Researcher: What surface does the binder cover on this ankyrin repeat domain-containing protein from Flavobacteriaceae?

The target sequence is MTNVNPFCVSIAKGDIETVKKLIELGTNINEKSNGMTPAMYAAKFNRCDILKLLIANGAKLKVKSTKGMTAMKYAKLHKAVDAEKVLAEALAKKKK

The starting minibinder is DEESEISEKEKEELIEILIKLYYRYAKEGKSASEFLDEFIRIARRRGASKKVILEIYNEVVKRGMSKEEEEEFLKLINRDD

A model of the two together, with the target as the first chain:
């Protein structure tokens, strides 16, 4: 069986209610699945509400996938405009 | 110590019960969120910690996910390559 992470599956599907519950249970919000973090999946699939939730819970936005890409790069590559905006705001906030 | 965690035998019993619940909810067309709510309720009543509940959830979904569902997810995440 391939190493499928159910948390990332829920993110890709946009199932925010399941994502919320898994976070409350203490899931590792930065654990990669198939080389990508949860935030990268949210960015790739333009799941802006889930992306905001991950950010609020400490998602690391500057890490790179096994392909050397950040969550912002995935958002831009997939023309995920809402996710791009969310990421831009979050990254600007970390500057101070 | 022991008040915070169920045994490995109890974990496996929960996994078996919850796999049956997983298939039942899938058959009835209920959402993943509805499944997880009932899952948490059952596991907590049996004394499982949040960490163990998450472990069991991951195992139940992995065992219960059809090969077709798994393949579709993998194709989806690999499309941009």
């Amino acid at each position: 069986m391939t190493n499928v992470n159910p948390f990332c599956v829920s993110i890709a599907k946009g199932d925010i209610e399941t994502v919320k519950k898994l976070i409350e249970l203490g899931t590792n919000i930065n654990e990669k699945s198939n080389g990508m973090t949860p935030a990268m999946y949210a960015a790739k699939f333009n799941r802006c509400d889930i992306l905001k939730l991950l950010i609020a819970n400490g998602a690391k936005l500057k890490v790179k996938s096994t392909k050397g890409m950040t969550a912002m790069k995935y958002a831009k590559l997939h023309k995920a405009v809402d996710a791009e905006k969310v990421l831009a705001e979050a990254l600007a906030k970390k500057k101070k | 110590d022991e008040e915070s965690e169920i045994s490995e035998k109890e974990k496996e019993e929960l996994i078996e019960i919850l796999i049956k619940l997983y298939y039942r909810y899938a058959k009835e067309g209920k959402s993943a969120s509805e499944f997880l709510d009932e899952f948490i309720r059952i596991a907590r009543r049996r004394g499982a910690s949040k960490k163990v509940i998450l472990e069991i959830y991951n195992e139940v979904v992995k065992r219960g996910m059809s090969k077709e569902e798994e393949e579709e997810f993998l194709k989806l995440i690999n499309r941009d390559d």

Modeller: It covers the target's N-terminal end. Binder helices 2 and 3 lie over target Pro6, Lys21, Leu22 and Leu25, while helix 4 runs past target Val4 and Val9 toward Tyr41, Lys44 and Phe45. All structures and outcomes here are computed predictions, not assay results.

Researcher: The mutations are all in the binder. What about aspartate 37 to glutamate, phenylalanine 73 to tyrosine and leucine 74 to phenylalanine?

Modeller: Predicted binding is unchanged. Glu37 loses the salt bridge to target Lys21, Tyr73 keeps target Val4 and Val9 but leaves Cys8, and Phe74 shifts from Val4 to Thr2. The starting sequence remains the working design, the best so far.

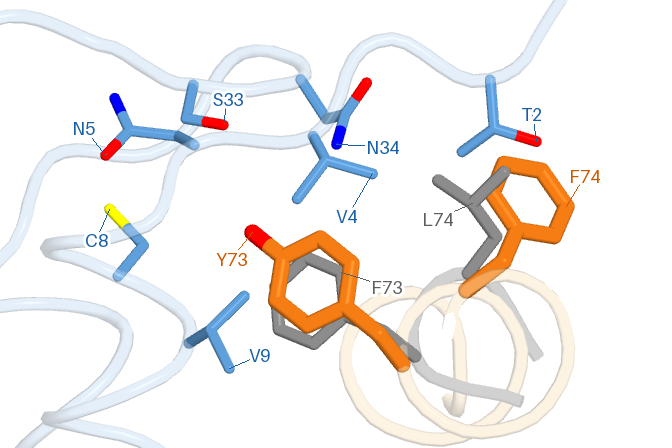
Phenylalanine 73 to tyrosine and leucine 74 to phenylalanine near target Thr2, Val4 and Val9, with old side chains gray, new ones orange and target residues blue. These views use one predicted model apiece and draw its polar contacts as dashes; the text follows the consensus of the predictions, so the two can differ.

Researcher: And aspartate 37 to glutamate with lysine 62 to arginine and isoleucine 77 to valine?

Modeller: These are predicted to be tolerated, but aren't kept. Glu37 holds the salt bridge this time, and Arg62 only grazes target Pro6. The shorter Val77 loses target Asn34 but retains Tyr41 and its backbone hydrogen bond to Lys44.

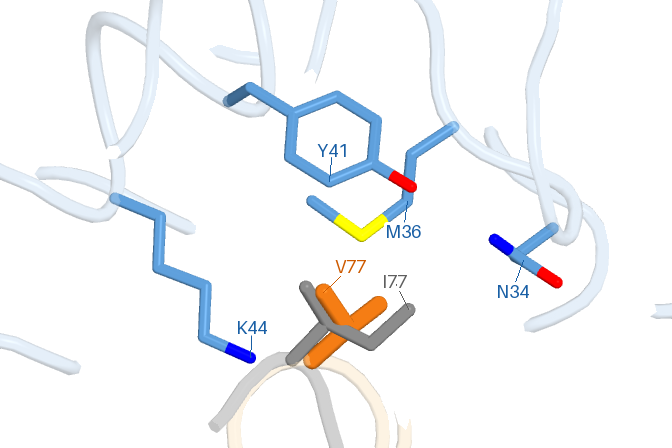
Isoleucine 77 to valine beside target Asn34, Tyr41 and Lys44.

Researcher: What of serine 33 to glycine, leucine 54 to glycine, glutamate 70 to arginine and isoleucine 77 to valine?

Modeller: Predicted binding is sharply reduced, and no reliable pose emerges. Ser33 had hydrogen-bonded to target Thr18 and Lys21, and Leu54 had covered Leu25 and Thr27. Glycines remove those side chains and may destabilize both helices.

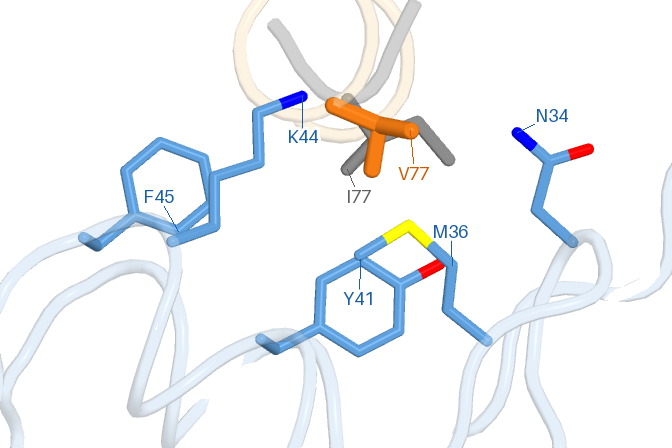
Isoleucine 77 to valine with target Tyr41, Lys44 and Phe45.

Researcher: How do lysine 50 to arginine, tyrosine 57 to arginine and phenylalanine 73 to histidine fare?

Modeller: That variant ranks lower. Arg50 loses a hydrogen bond to the backbone of target Glu24, and His73 loses Cys8. Arg57 still meets target Leu22, but a charged group probably suits that leucine less than a ring does.

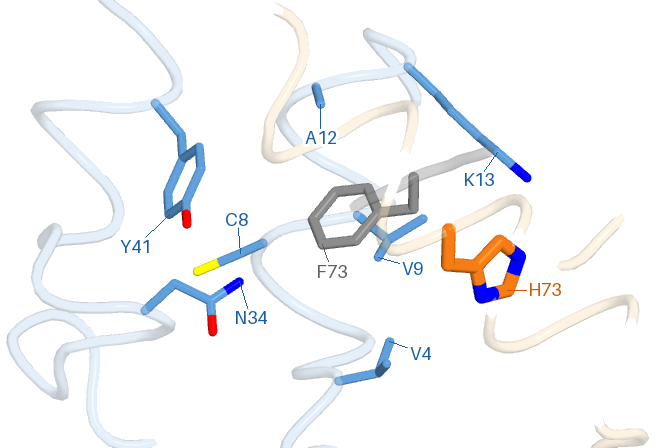
Phenylalanine 73 to histidine near target Val4, Cys8 and Val9.

Researcher: What about alanine 32 to glutamine, glutamate 70 to lysine, leucine 74 to histidine and leucine 76 to phenylalanine?

Modeller: Predicted binding is improved, and this becomes the working design. Phe76 keeps target Phe45 and adds Ala12, extending nonpolar packing. That may outweigh Lys70 losing a hydrogen bond to target Thr2 and His74 leaving Val4, though no mutation is tested alone. Gln32 stays peripheral.

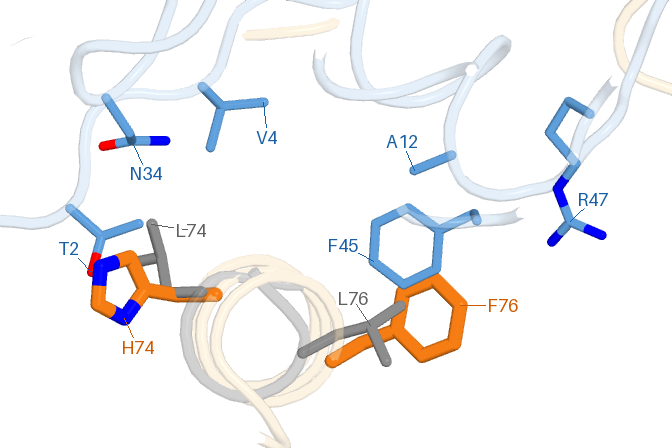
Leucine 76 to phenylalanine and leucine 74 to histidine with target Thr2, Val4, Ala12 and Phe45.

Researcher: And isoleucine 40 to histidine, isoleucine 53 to phenylalanine, arginine 79 to serine and aspartate 81 to glutamate?

Modeller: They are predicted to be severely damaging. His40 and Phe53 still touch target Leu25, but their rings may fit it less well than the isoleucines did. In the tail, Ser79 remains marginal, and Glu81 loses the salt bridge that Asp81 makes with target Lys44 in the working design.

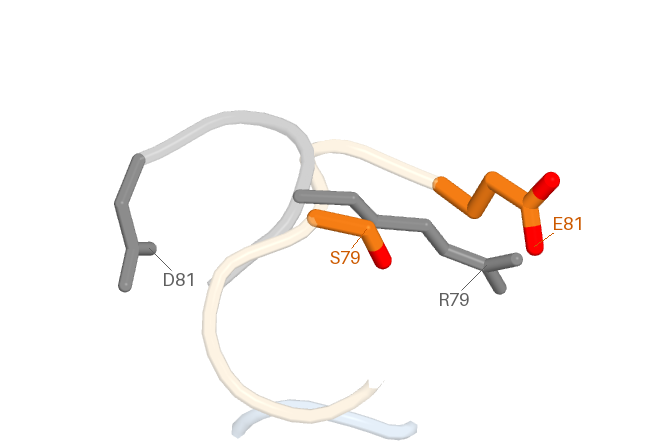
Aspartate 81 to glutamate and arginine 79 to serine, with the old binder overlaid on the new pose and no target residue close enough to draw.

Researcher: What does arginine 44 to lysine do, in binder helix 2?

Modeller: It leaves predicted binding unchanged and isn't kept. The charge is conserved, and neither side chain has a lasting target contact.

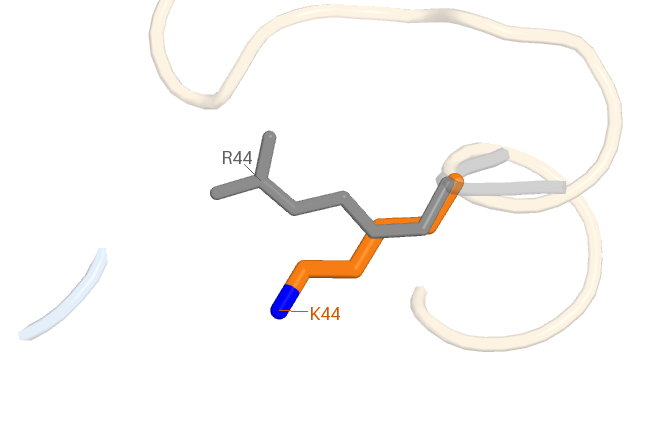
Arginine 44 to lysine, with no target residue close enough to draw.

Researcher: How about lysine 50 to arginine, leucine 54 to glutamine, asparagine 58 to aspartate and aspartate 81 to glutamine?

Modeller: The variant ranks far lower. Arg50 and Gln54 gain hydrogen bonds to the target backbone at Glu24 and Gly26, while Gln54 leaves Thr27 and Gln81 loses the salt bridge. Polar Gln54 against target Leu25 and charged Asp58 against Pro6 may cost more than the new bonds return.

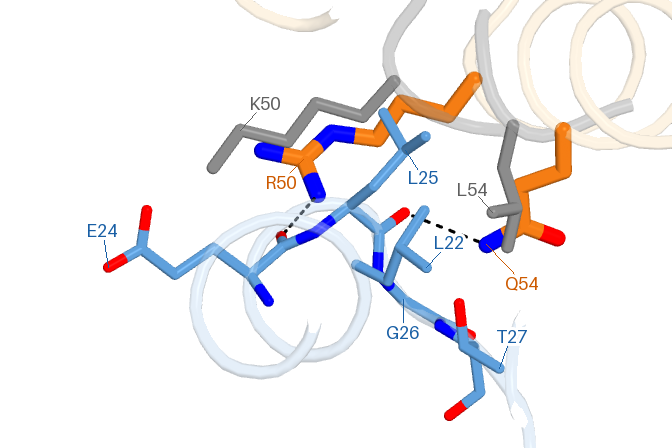
Leucine 54 to glutamine and lysine 50 to arginine along target Glu24, Leu25, Gly26 and Thr27.

Researcher: And glutamate 71 to arginine, in helix 4?

Modeller: The charge reversal is predicted to be tolerated, though it isn't adopted. Neither residue steadily engages the target.

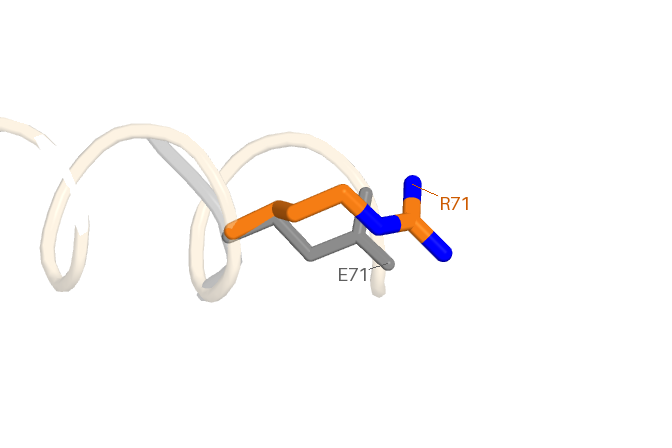
Glutamate 71 to arginine, with no target residue within drawing range.

Researcher: What about arginine 79 to serine alone?

Modeller: It ranks about level, so the working design stands. Arg79 only brushed target Lys44 and His78, and Ser79 still brushes Lys44. This mutation alone therefore doesn't explain the drop in the earlier variant containing it.

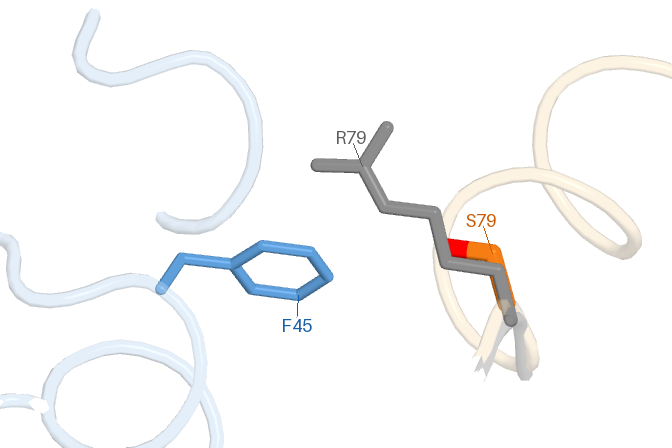
Arginine 79 to serine near target Phe45.

Researcher: How do lysine 27 to arginine, phenylalanine 73 to threonine and asparagine 78 to phenylalanine fare?

Modeller: They are predicted to be advantageous, and all are carried forward. Asn78 hardly reached the target, whereas Phe78 rests against its Val4 and Asn34. Thr73 keeps target Val9 but gives up Ala12, and binder Arg27 makes no steady contact. Binder Ile77 trades target Tyr41 for Val4 and Val9, and Phe76 adds Lys13. A smaller residue at 73 may let its neighbours settle closer.

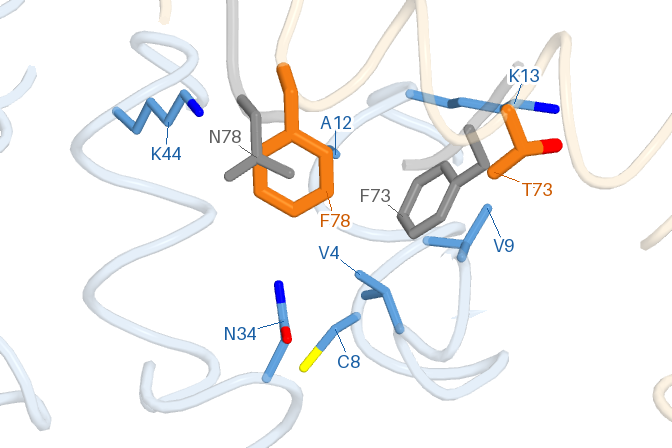
Phenylalanine 73 to threonine and asparagine 78 to phenylalanine with target Val4, Val9 and Asn34.

Researcher: And leucine 36 to methionine, tyrosine 57 to leucine and histidine 74 to valine?

Modeller: Predicted binding is reduced. Met36 and Leu57 both lose target Leu22, with Leu57 turning to Pro6, and Val74 loses Thr2. Uncovering Leu22 is a plausible cause, although binder Ile77 and Phe78 also slip off target Val4.

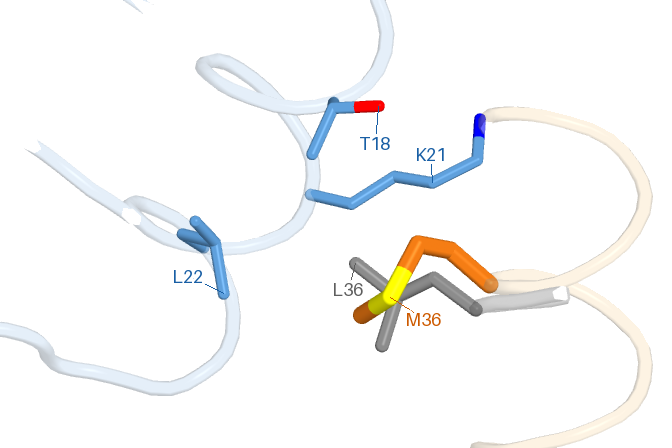
Leucine 36 to methionine beside target Thr18, Lys21 and Leu22.

Researcher: What of isoleucine 40 to methionine, isoleucine 53 to methionine and tyrosine 57 to valine?

Modeller: This set is predicted to impair binding. Both methionines keep target Leu25, but the short Val57 scarcely reaches Leu22. Hydrophobicity alone seems insufficient without the tyrosine's reach.

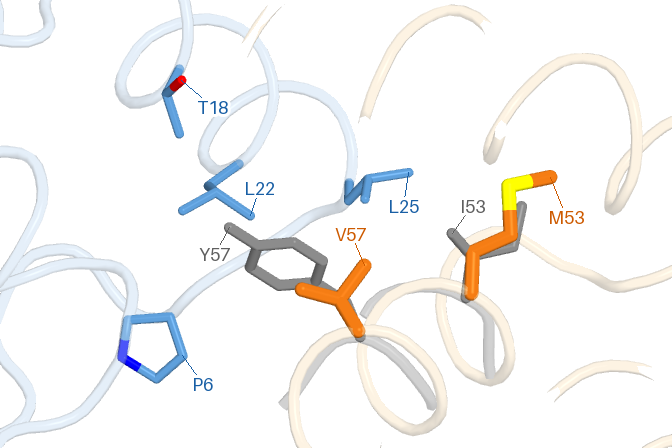
Tyrosine 57 to valine and isoleucine 53 to methionine near target Leu22 and Leu25.

Researcher: How about leucine 36 to glutamine, lysine 50 to leucine and lysine 70 to asparagine?

Modeller: Predicted binding is greatly reduced. Gln36 gains a hydrogen bond to target Thr18 but abandons Leu22, and binder Ser33 loses its own bond to Thr18. Leu50 largely withdraws from target Leu25, and Asn70 stays marginal. The new bond apparently cannot replace the lost packing.

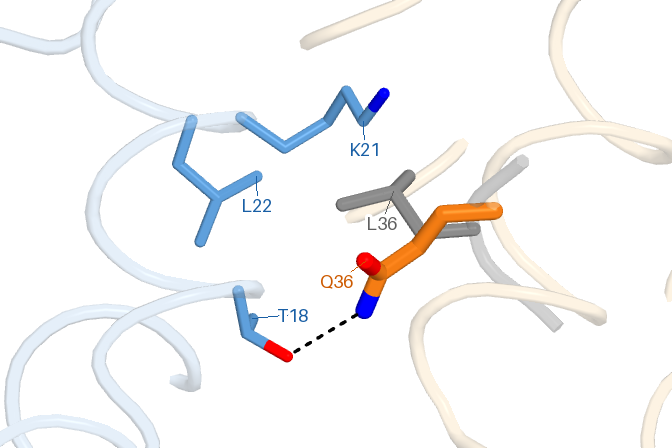
Leucine 36 to glutamine with target Thr18, Lys21 and Leu22.

Researcher: And tyrosine 23 to arginine, isoleucine 53 to threonine, arginine 79 to glycine and aspartate 81 to asparagine?

Modeller: Predicted binding is essentially unchanged, and none is kept. Arg23 and Gly79 have no steady target contact, while Thr53, branched like isoleucine, still meets target Leu25. Asn81 loses the salt bridge to target Lys44, which suggests that bridge is dispensable.

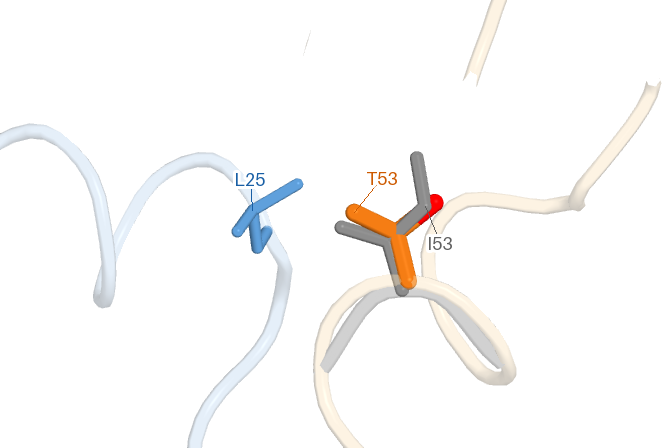
Isoleucine 53 to threonine against target Leu25.

Researcher: What does phenylalanine 39 to valine do, in helix 2?

Modeller: It is predicted to improve binding and joins the working design. Neither residue has a steady target contact, so the interface doesn't explain the gain. Altered packing within the binder is one possibility.

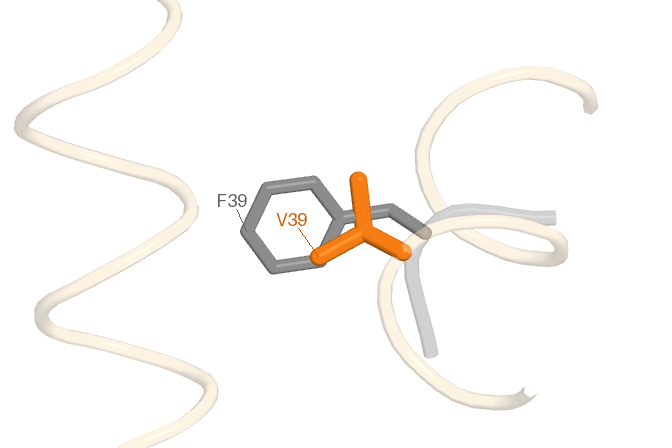
Phenylalanine 39 to valine, with no target residue close enough to draw.

Researcher: And leucine 36 to phenylalanine, isoleucine 40 to aspartate and isoleucine 77 to valine?

Modeller: This variant ranks lower. Phe36 adds target Leu25, but Asp40 mostly loses it and puts a charge beside a nonpolar patch, a likely penalty. Val77 also gives up target Val9 and Phe45.

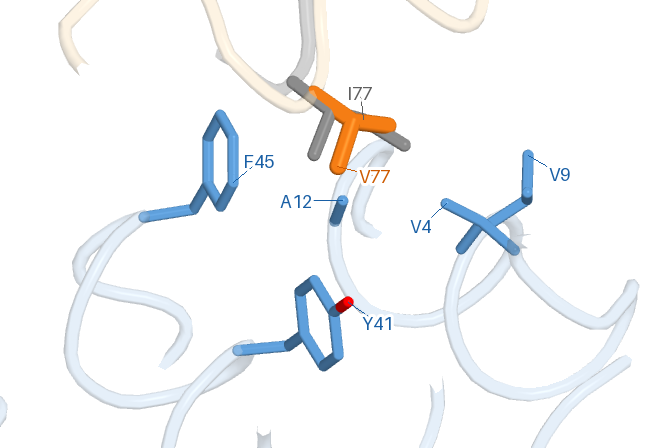
Isoleucine 77 to valine among target Val4, Val9, Tyr41 and Phe45.

Researcher: Which design is best overall?

Modeller: The one completed by Val39, which also carries Arg27, Gln32, Lys70, Thr73, His74, Phe76 and Phe78. It ranks far above the start, with a confidently predicted interface.

Its sequence is DEESEISEKEKEELIEILIKLYYRYAREGKSQSEFLDEVIRIARRRGASKKVILEIYNEVVKRGMSKEEKEETHKFIFRDD

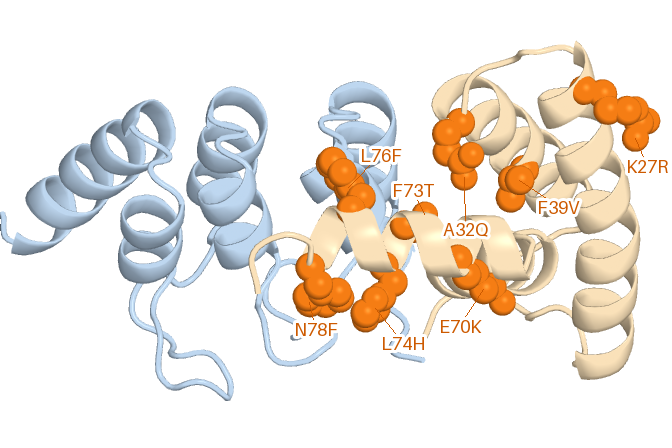
The final complex, with the target pale blue, the binder pale orange and side chains that differ from the start as orange spheres.

Researcher: What does this target want from a binder?

Modeller: The predictions favor covering two largely nonpolar patches. At target Leu22, Leu25 and Thr27, they favor binder Leu36, Ile40, Leu54 and Tyr57, with Lys50 and a branched residue at 53. Every variant replacing 36, 40, 50, 54 or 57 ranks lower, though always with other mutations present. Alongside, binder Ser33 and Asp37 offer polar partners to target Thr18 and Lys21.

Across target Val4, Val9, Ala12 and Phe45, they favor aromatic residues at binder 76 and 78 flanking Ile77, with a small residue accommodated at 73. Away from the interface, valine is preferred to phenylalanine at 39, and the tail's charges seem optional. The predictions argue against glycines in the contact helices, charges against the target's leucines, and trading nonpolar packing for extra hydrogen bonds.